Recognition of the DinB surface by a minibinder

The surface that this minibinder covers on the putative damage-inducible protein DinB, from Acidobacteriaceae, is largely helical, with an extended loop near the N-terminus along one side. It combines exposed hydrophobic side chains with positively charged ones. All structures here are models, and computation alone decides whether a change strengthens binding, weakens it or leaves it alone.

The target sequence is: MNTPSLTAEDLLAWNDATAESWHALASEHPSLLQIPCDIHNSTTVGQLLQHIVAAELRYAERLSDAPATDYASIPFATADEIFATHRRALEILKNLFQNPEFDWNREIEFPTLTAGKRRATRKAVFQHALLHSIRHYAQLATLARQHGIRPAPSDYLLLASSPA

The starting binder, of 82 residues, is: SDDIFFEDEDFLFVLGVPVKPEGSDKEIKVDIAILKMYSAEDGEDYWMAFYFYEDGTINLKTFDTKEDAKADVISFIDKAQN

The predicted pose of the binder on its target:
């Protein structure tokens, strides 16, 4: 028996469950959005959440060959606004995943901060988009705890399981 | 090796590791990501390694430390070369 496998669907479902968890937490504790942070040039948790959902949407648009939504236009004043962007991104990604004509092995170009423009398969870009979200939610969980707010469990096992 | 390597305190990426699966003559590429995670249940950090195979499968492993996760990646690469 080797290590267990995941699919892209599992990873997408995990990301969606994590996002809904944070939507609920930020709705219950609206002051969460004002907590200071210094991650990825964000000065508040609200701005970091904006960054997470904006990246999701912009990766989804890139995969779809759609025009990129301007980052600065993405609202983040309320939890509902933030996670509406997440749901837009999620809907695009689910449609691509369910489209049998979408060629996941086709290469597209993407910019990087340090290595200039790069090429990767659509599959690699999709995987990167989800990892980007997972990474930042992990940073958020640490930050929220440091400020006395207990994040909802987002461990894969808890999210992938059912109550007994 | 070094030119496909991206690392910071909370992550490590190793891209395009060539692997020859057991019982196959065909080489595939595996992308590897190691991410720092937080367990709300346990109240402590842990690390995940993601192994992305060309056929779309993703193997996931967890570790208590970055060092253990990196050791697993090194072992995986070692086995892939033999």
């Amino acid at each position: 028996m080797n290590t267990p496998s995941l699919t892209a669907e599992d990873l997408l479902a995990w990301n969606d469950a994590t996002a809904e968890s944070w939507h609920a937490l930020a709705s219950e504790h609206p002051s969460l959005l004002q907590i200071p942070c210094d991650i990825h040039n964000s000065t508040t948790v609200g701005q970091l959440l904006q960054h997470i959902v904006a990246a999701e949407l912009r990766y989804a648009e890139r995969l779809s060959d759609a025009p990129a939504t301007d980052y600065a236009s993405i609202p983040f004043a309320t939890a509902d606004e933030i996670f509406a962007t997440h749901r837009r991104a999620l809907e695009i990604l689910k449609n691509l995943f369910q489209n049998p004509e979408f060629d996941w092995n086709r290469e597209i170009e993407f910019p990087t901060l340090t290595a200039g423009k790069r090429r990767a398969t659509r599959k690699a870009v999709f995987q990167h988009a989800l990892l980007h979200s997972i990474r930042h939610y992990a940073q958020l969980a640490t930050l929220a705890r440091q400020h006395g707010i207990r994040p909802a469990p987002s461990d894969y096992l808890l999210l992938a399981s059912s109550p007994a | 090796s070094d030119d496909i390597f991206f690392e910071d305190e909370d992550f490590l990426f190793v891209l395009g590791v060539p692997v020859k699966p057991e019982g196959s003559d065909k080489e595939i590429k595996v992308d590897i990501a190691i991410l720092k995670m937080y367990s709300a249940e346990d109240g402590e950090d842990y690390w995940m390694a993601f192994y992305f195979y060309e056929d779309g499968t993703i193997n996931l492993k967890t570790f208590d430390t970055k060092e253990d996760a990196k050791a697993d990646v090194i072992s995986f690469i070692d086995k892939a070369q033999n």

The binder lays a β-sheet across the helices. Its F11, L35, M37, M48, F50 and F52 cover a patch formed by the target's L11, W14, L131, I134 and the stem of R135. Binder D10 forms a salt bridge with R135, and binder Y38 hydrogen-bonds to target R145. At the sheet's edge, binder I58 and L60 pair backbone to backbone with the target's N-terminal loop.

Each mutant is made from, and compared with, the best design so far, called the template. Replacements are always in the binder.

The first mutant combines L35E and E41K. L35, in the fourth strand, rests on the target's L131, I134 and R135, while E41, in a loop, only grazes target D155 and L158. The predicted effect is strongly negative, and the template stays. No reliable complex emerges. Burying a carboxylate against hydrophobic side chains is probably costly even with an arginine nearby, although the charge reversal at 41 may contribute.

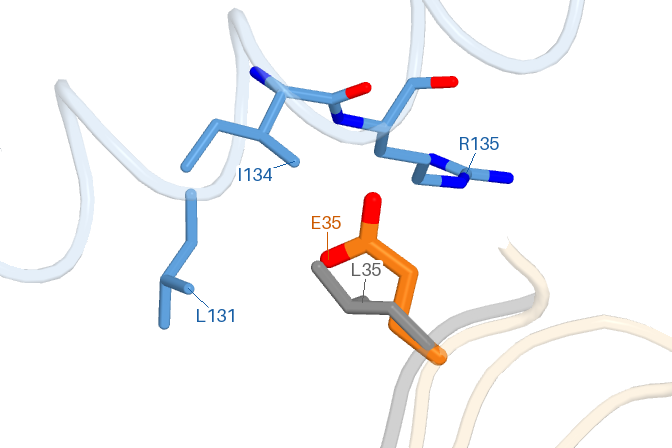
L35E beside target L131, I134 and R135, with the mutant laid onto the template's pose; in close-ups the old side chain is gray, the new one orange and target residues blue. Throughout, dashed lines are the polar contacts of just the one model drawn; the text goes by what most predictions agree on, which may be fewer bonds.

The next mutant pairs A40M with L60A. A40 sits in a loop at the fringe of the target's R150, P151 and D155. L60 lies against target L6 and makes a backbone hydrogen bond with target P4. The pair is expected to hurt binding and is set aside. The model cannot place this binder with confidence. Alanine may leave L6 poorly covered, or methionine may crowd the loop.

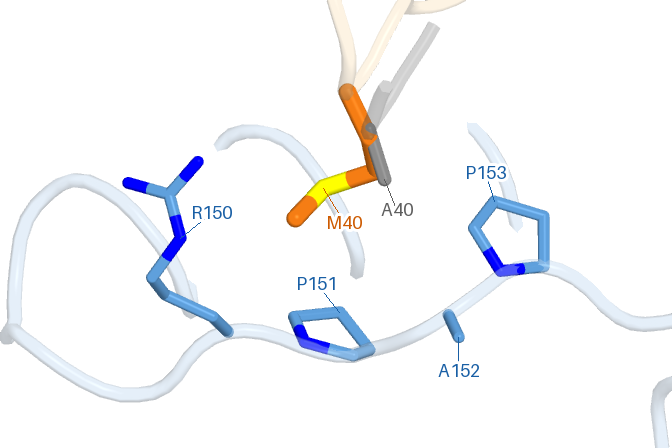
A40M near target R150, P151, A152 and P153.

V30I alters a fourth-strand residue that has no persistent contact with the target. Predicted binding is essentially unchanged, and valine stays. Isoleucine makes no lasting contact either, so its extra carbon appears to offer the interface nothing.

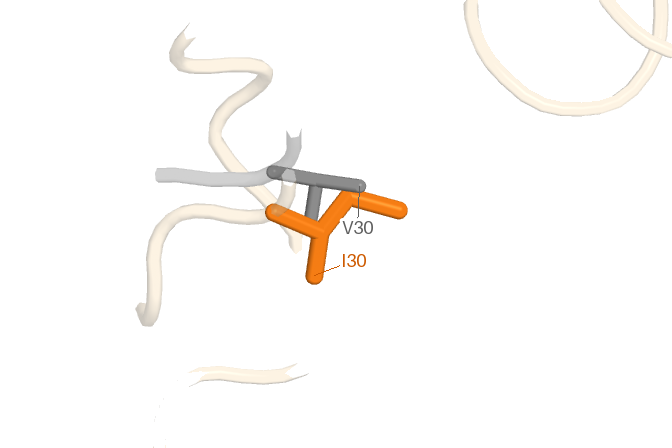
V30I, with no target residue close enough to be drawn.

E41Q removes the charge from the loop residue that brushes the target's D155 and L158. The predicted effect is neutral, and the template is unaltered. Glutamine just reaches L158, and the negative charge seems dispensable here.

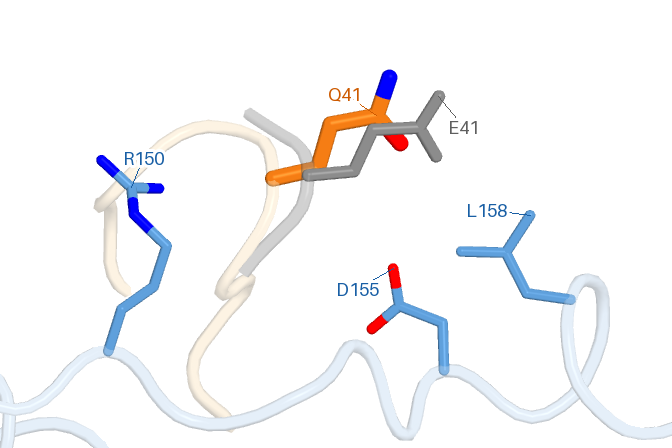
E41Q near target R150, D155 and L158.

F13L and F52R come together. F13 makes only glancing contact with target H128, whereas F52, in the fifth strand, lies on the target's L11, Q127 and L131. This mutant is predicted to diminish binding sharply and is dropped. It has no dependable bound position. The likelier cause is F52R, which puts a charge where an aromatic ring covered leucines, but its effect is not isolated.

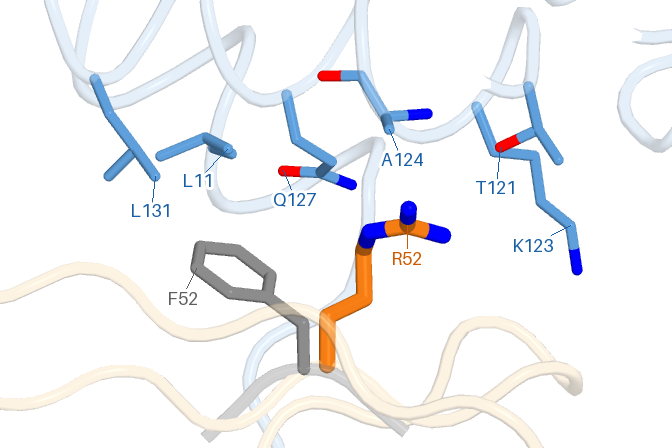
F52R among target L11, K123, A124, Q127 and L131.

Another mutant joins F13S to I58L. F13 skims target H128, and I58, in the sixth strand, bonds to the backbone of target L6 while resting on L6 and L11. Binding is expected to stay about the same, so neither replacement is kept. Leucine reproduces the isoleucine's contacts, serine has no stable partner, and binder D8 gains a salt bridge to target R135. Tolerance of serine at 13 strengthens the suspicion that F52R was the problem in the previous mutant.

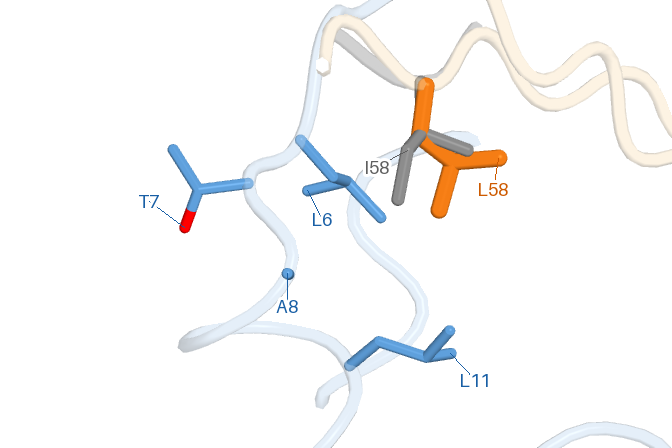
I58L beside target L6, T7, A8 and L11.

I58W and L60Y place aromatic rings along that same edge strand, where both old side chains touch target L6 and I58 also touches L11. The predicted effect is strongly positive, and this mutant becomes the template. W58 keeps the backbone bond to L6, adds a hydrogen bond to the backbone of target T7, and spreads across the target's L6, T7, D10, L11, W14 and Y156. Y60 lies against L6 and Y156.

The binder loses its hydrogen bonds from position 60 to target P4 and from N59 to target S5. Farther away, its F5 now meets target F110 and H128, and its F6 meets R135. The large rings probably fill the space between the N-terminal loop and Y156 better than the aliphatic residues did, though this mutant cannot apportion the credit.

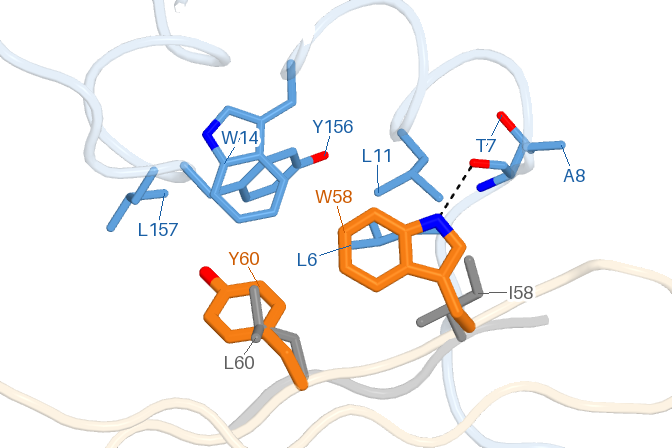
I58W and L60Y with target L6, T7, L11, W14, Y156 and L157.

E41D and Y46S are made on the new template, where E41 leans on target L158 and Y46 both contacts and hydrogen-bonds to target D155. Together they are expected to hurt binding badly, and they are discarded. No convincing complex is found. Serine is probably too short to stand in for tyrosine at D155, though shortening residue 41 could also matter.

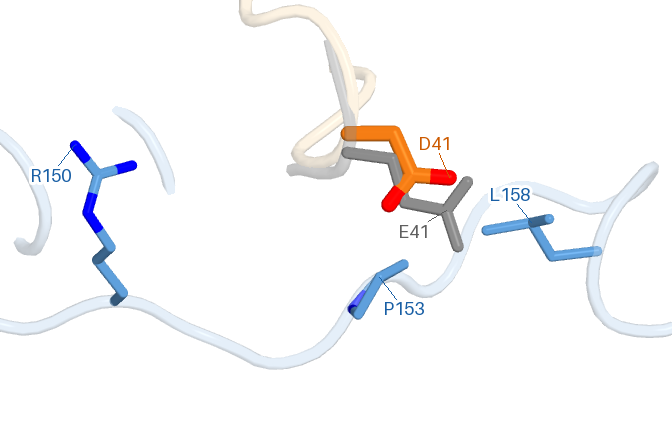
E41D near target R150, P153 and L158.

W58V exchanges the indole that spans the target's L6, L11, W14 and Y156 for a small branched side chain. It is predicted to diminish binding greatly, so tryptophan remains. The binder's placement becomes uncertain. This single replacement shows that the template depends on W58, presumably because valine can neither cover the same area nor donate a side-chain hydrogen bond.

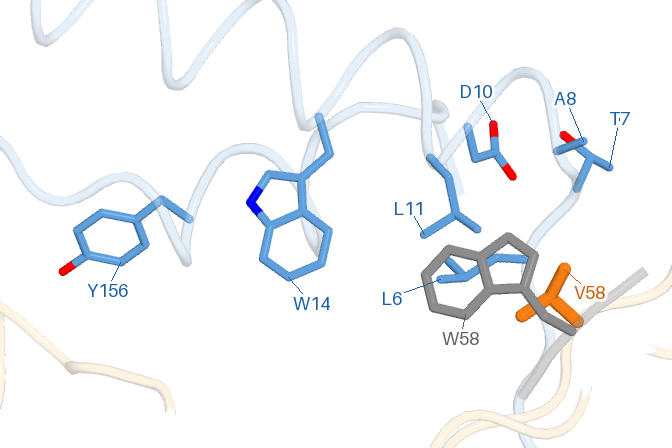
W58V among target L6, T7, D10, L11, W14 and Y156.

Y60V does the same to the neighboring ring, which sits against target L6 and Y156. Here too the predicted effect is strongly negative, and tyrosine stays. Again the model settles on no trustworthy arrangement. Valine suits a strand but is probably too short to bridge those target residues, so each ring appears to matter in this template.

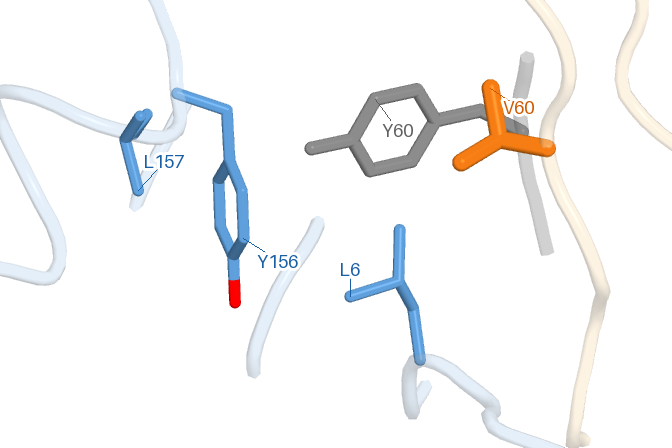
Y60V beside target L6, Y156 and L157.

Y60V then appears with F11G. Besides the tyrosine on target L6 and Y156, this removes a second-strand phenylalanine that covers target L131 and R135. A large loss of binding is predicted, and the template holds. No bound structure can be assigned with confidence. Glycine would plausibly leave a cavity and loosen the strand, but Y60V alone does such harm that little can be concluded about F11G.

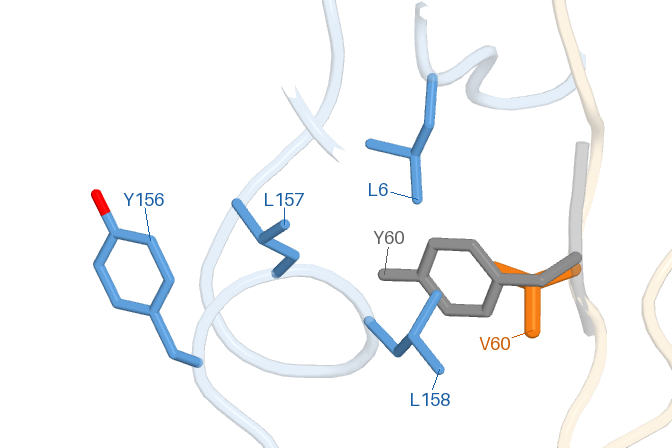
Y60V with target L6, Y156, L157 and L158.

F11Y adds a hydroxyl to the ring lying on the target's L131 and R135. The replacement is predicted to boost binding and is carried into the template. Y11 preserves both contacts, and also touches and hydrogen-bonds to target H128. Elsewhere, binder F5 gains target A120, while binder W58 loses target W14. The likely advantage is that the ring still covers the hydrophobic patch while its tip finds a polar partner at the rim.

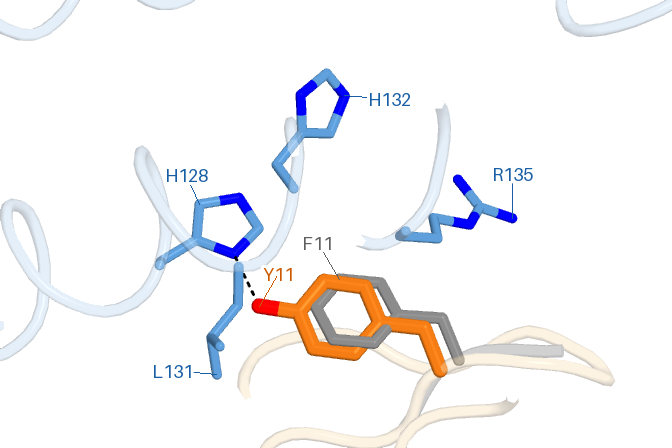
F11Y among target H128, L131, H132 and R135.

K36Y is combined with M48I. K36 scarcely reaches target A138, and M48, in the fifth strand, rests on target W14. The combination is expected to hurt considerably and is not adopted. Y36 settles against A138, but I48 retains only a faint contact with W14. Binder W58 loses target Y156 and binder F6 loses R135, although new contacts appear, including a hydrogen bond from binder S39 to target D155. Branched isoleucine may lack methionine's reach, or the tyrosine may shift the sheet.

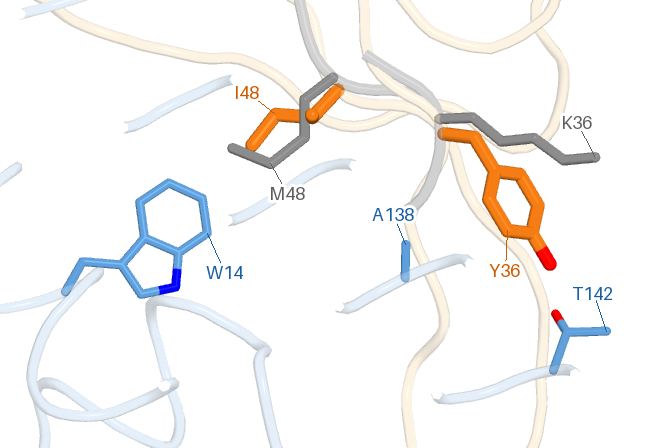
K36Y and M48I with target W14, A138 and T142.

F5L and F6H alter the first strand, where F5 touches the target's F110, A120 and H128, and F6 touches H128 and R135. Little change in binding is predicted, and both phenylalanines stay. L5 keeps F110 and H128, H6 keeps H128, and binder L15 parts from target A124. The contacts given up seem to be peripheral.

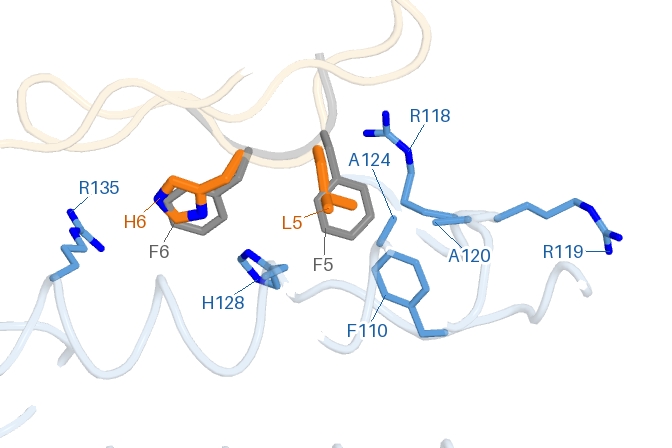
F5L and F6H near target F110, R118, A120, H128 and R135.

F50V shrinks a fifth-strand residue lying on target W14 and L131. The predicted effect is neutral, and the template is retained. Valine has no consistent target contact, and several others lapse, including that of binder M37 with W14. However, binder W58 regains W14, binder F52 picks up target L11, and binder N59 hydrogen-bonds to target T3. Neighboring residues may thus compensate for the missing ring.

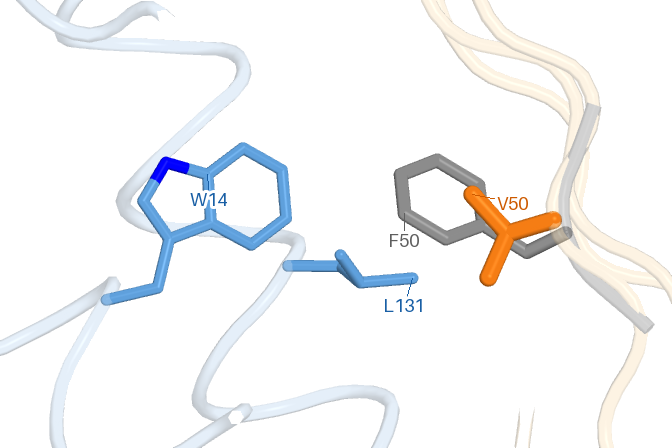
F50V beside target W14 and L131.

D8Y is paired with D31T. D8 forms a salt bridge with target R135, while D31 lies at the margin of target A124 and Q127. The pair is predicted to diminish binding markedly and is left behind. Y8 rests on R135 without the charge pairing, and T31 only brushes Q127. Binder I4 loses its backbone hydrogen bond to target R118, and binder F5 loses A120 and H128. The salt bridge may help anchor the first strand, though a role for D31T cannot be excluded.

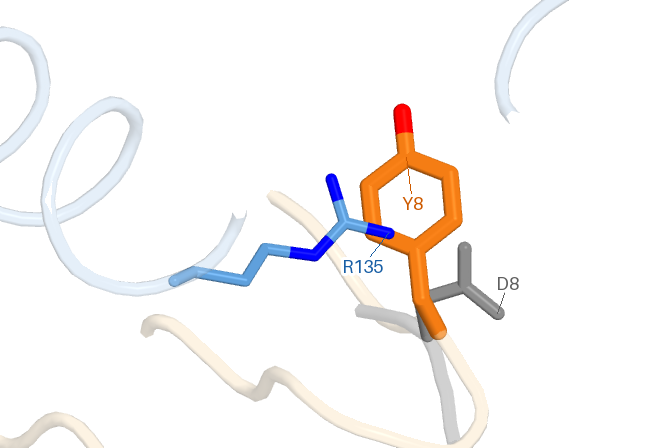
D8Y beside target R135.

A33G and D45E affect residues with only slight contacts, to target L131 and T142 respectively. The predicted effect is strongly negative, and neither is kept. The modelled binder finds no well-defined position. The original contacts do not explain so large a loss, although glycine within a strand may destabilize the sheet.

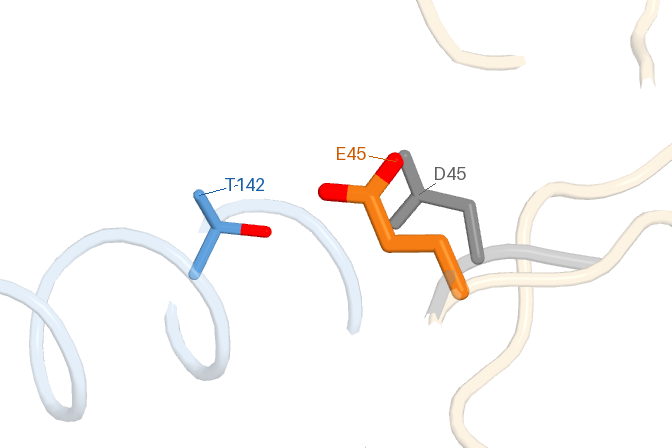
D45E near target T142.

The best design overall carries F11Y, I58W and L60Y. It is predicted to bind far better than the starting design, and its interface is modelled with confidence.

Its sequence is: SDDIFFEDEDYLFVLGVPVKPEGSDKEIKVDIAILKMYSAEDGEDYWMAFYFYEDGTWNYKTFDTKEDAKADVISFIDKAQN

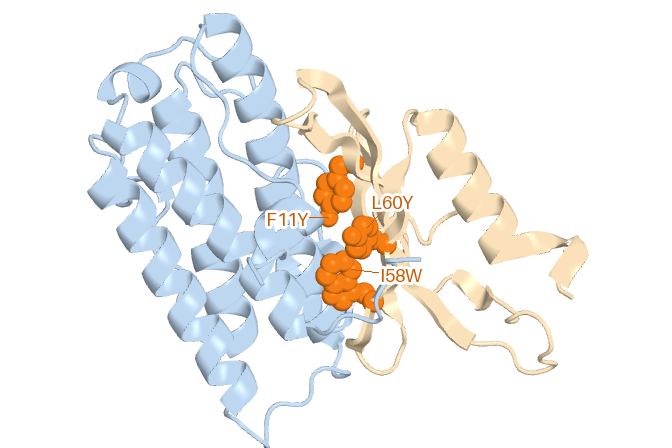
The final complex, with the target pale blue, the binder pale orange and the side chains that differ from the start shown as orange spheres.

The predictions favor a binder with large aromatic residues on its edge strand: tryptophan at 58, paired with the backbone of target L6, and tyrosine at 60, both reaching target Y156. Valine is strongly disfavored at either position. At binder position 11 they favor tyrosine, which covers target L131 and R135 while hydrogen-bonding to H128.

With less certainty, since the evidence comes from paired replacements, they favor hydrophobic residues at binder positions 35 and 52, methionine at 48 against target W14, aspartate at 8 facing target R135, and tyrosine at 46 facing target D155. Binder positions 5, 6, 13, 30, 41 and 50 tolerate at least some change, each in the template where it was tried. The changes to avoid are shrinking the edge-strand rings and, more tentatively, placing charge over the target's hydrophobic patch or glycine within the binder's sheet.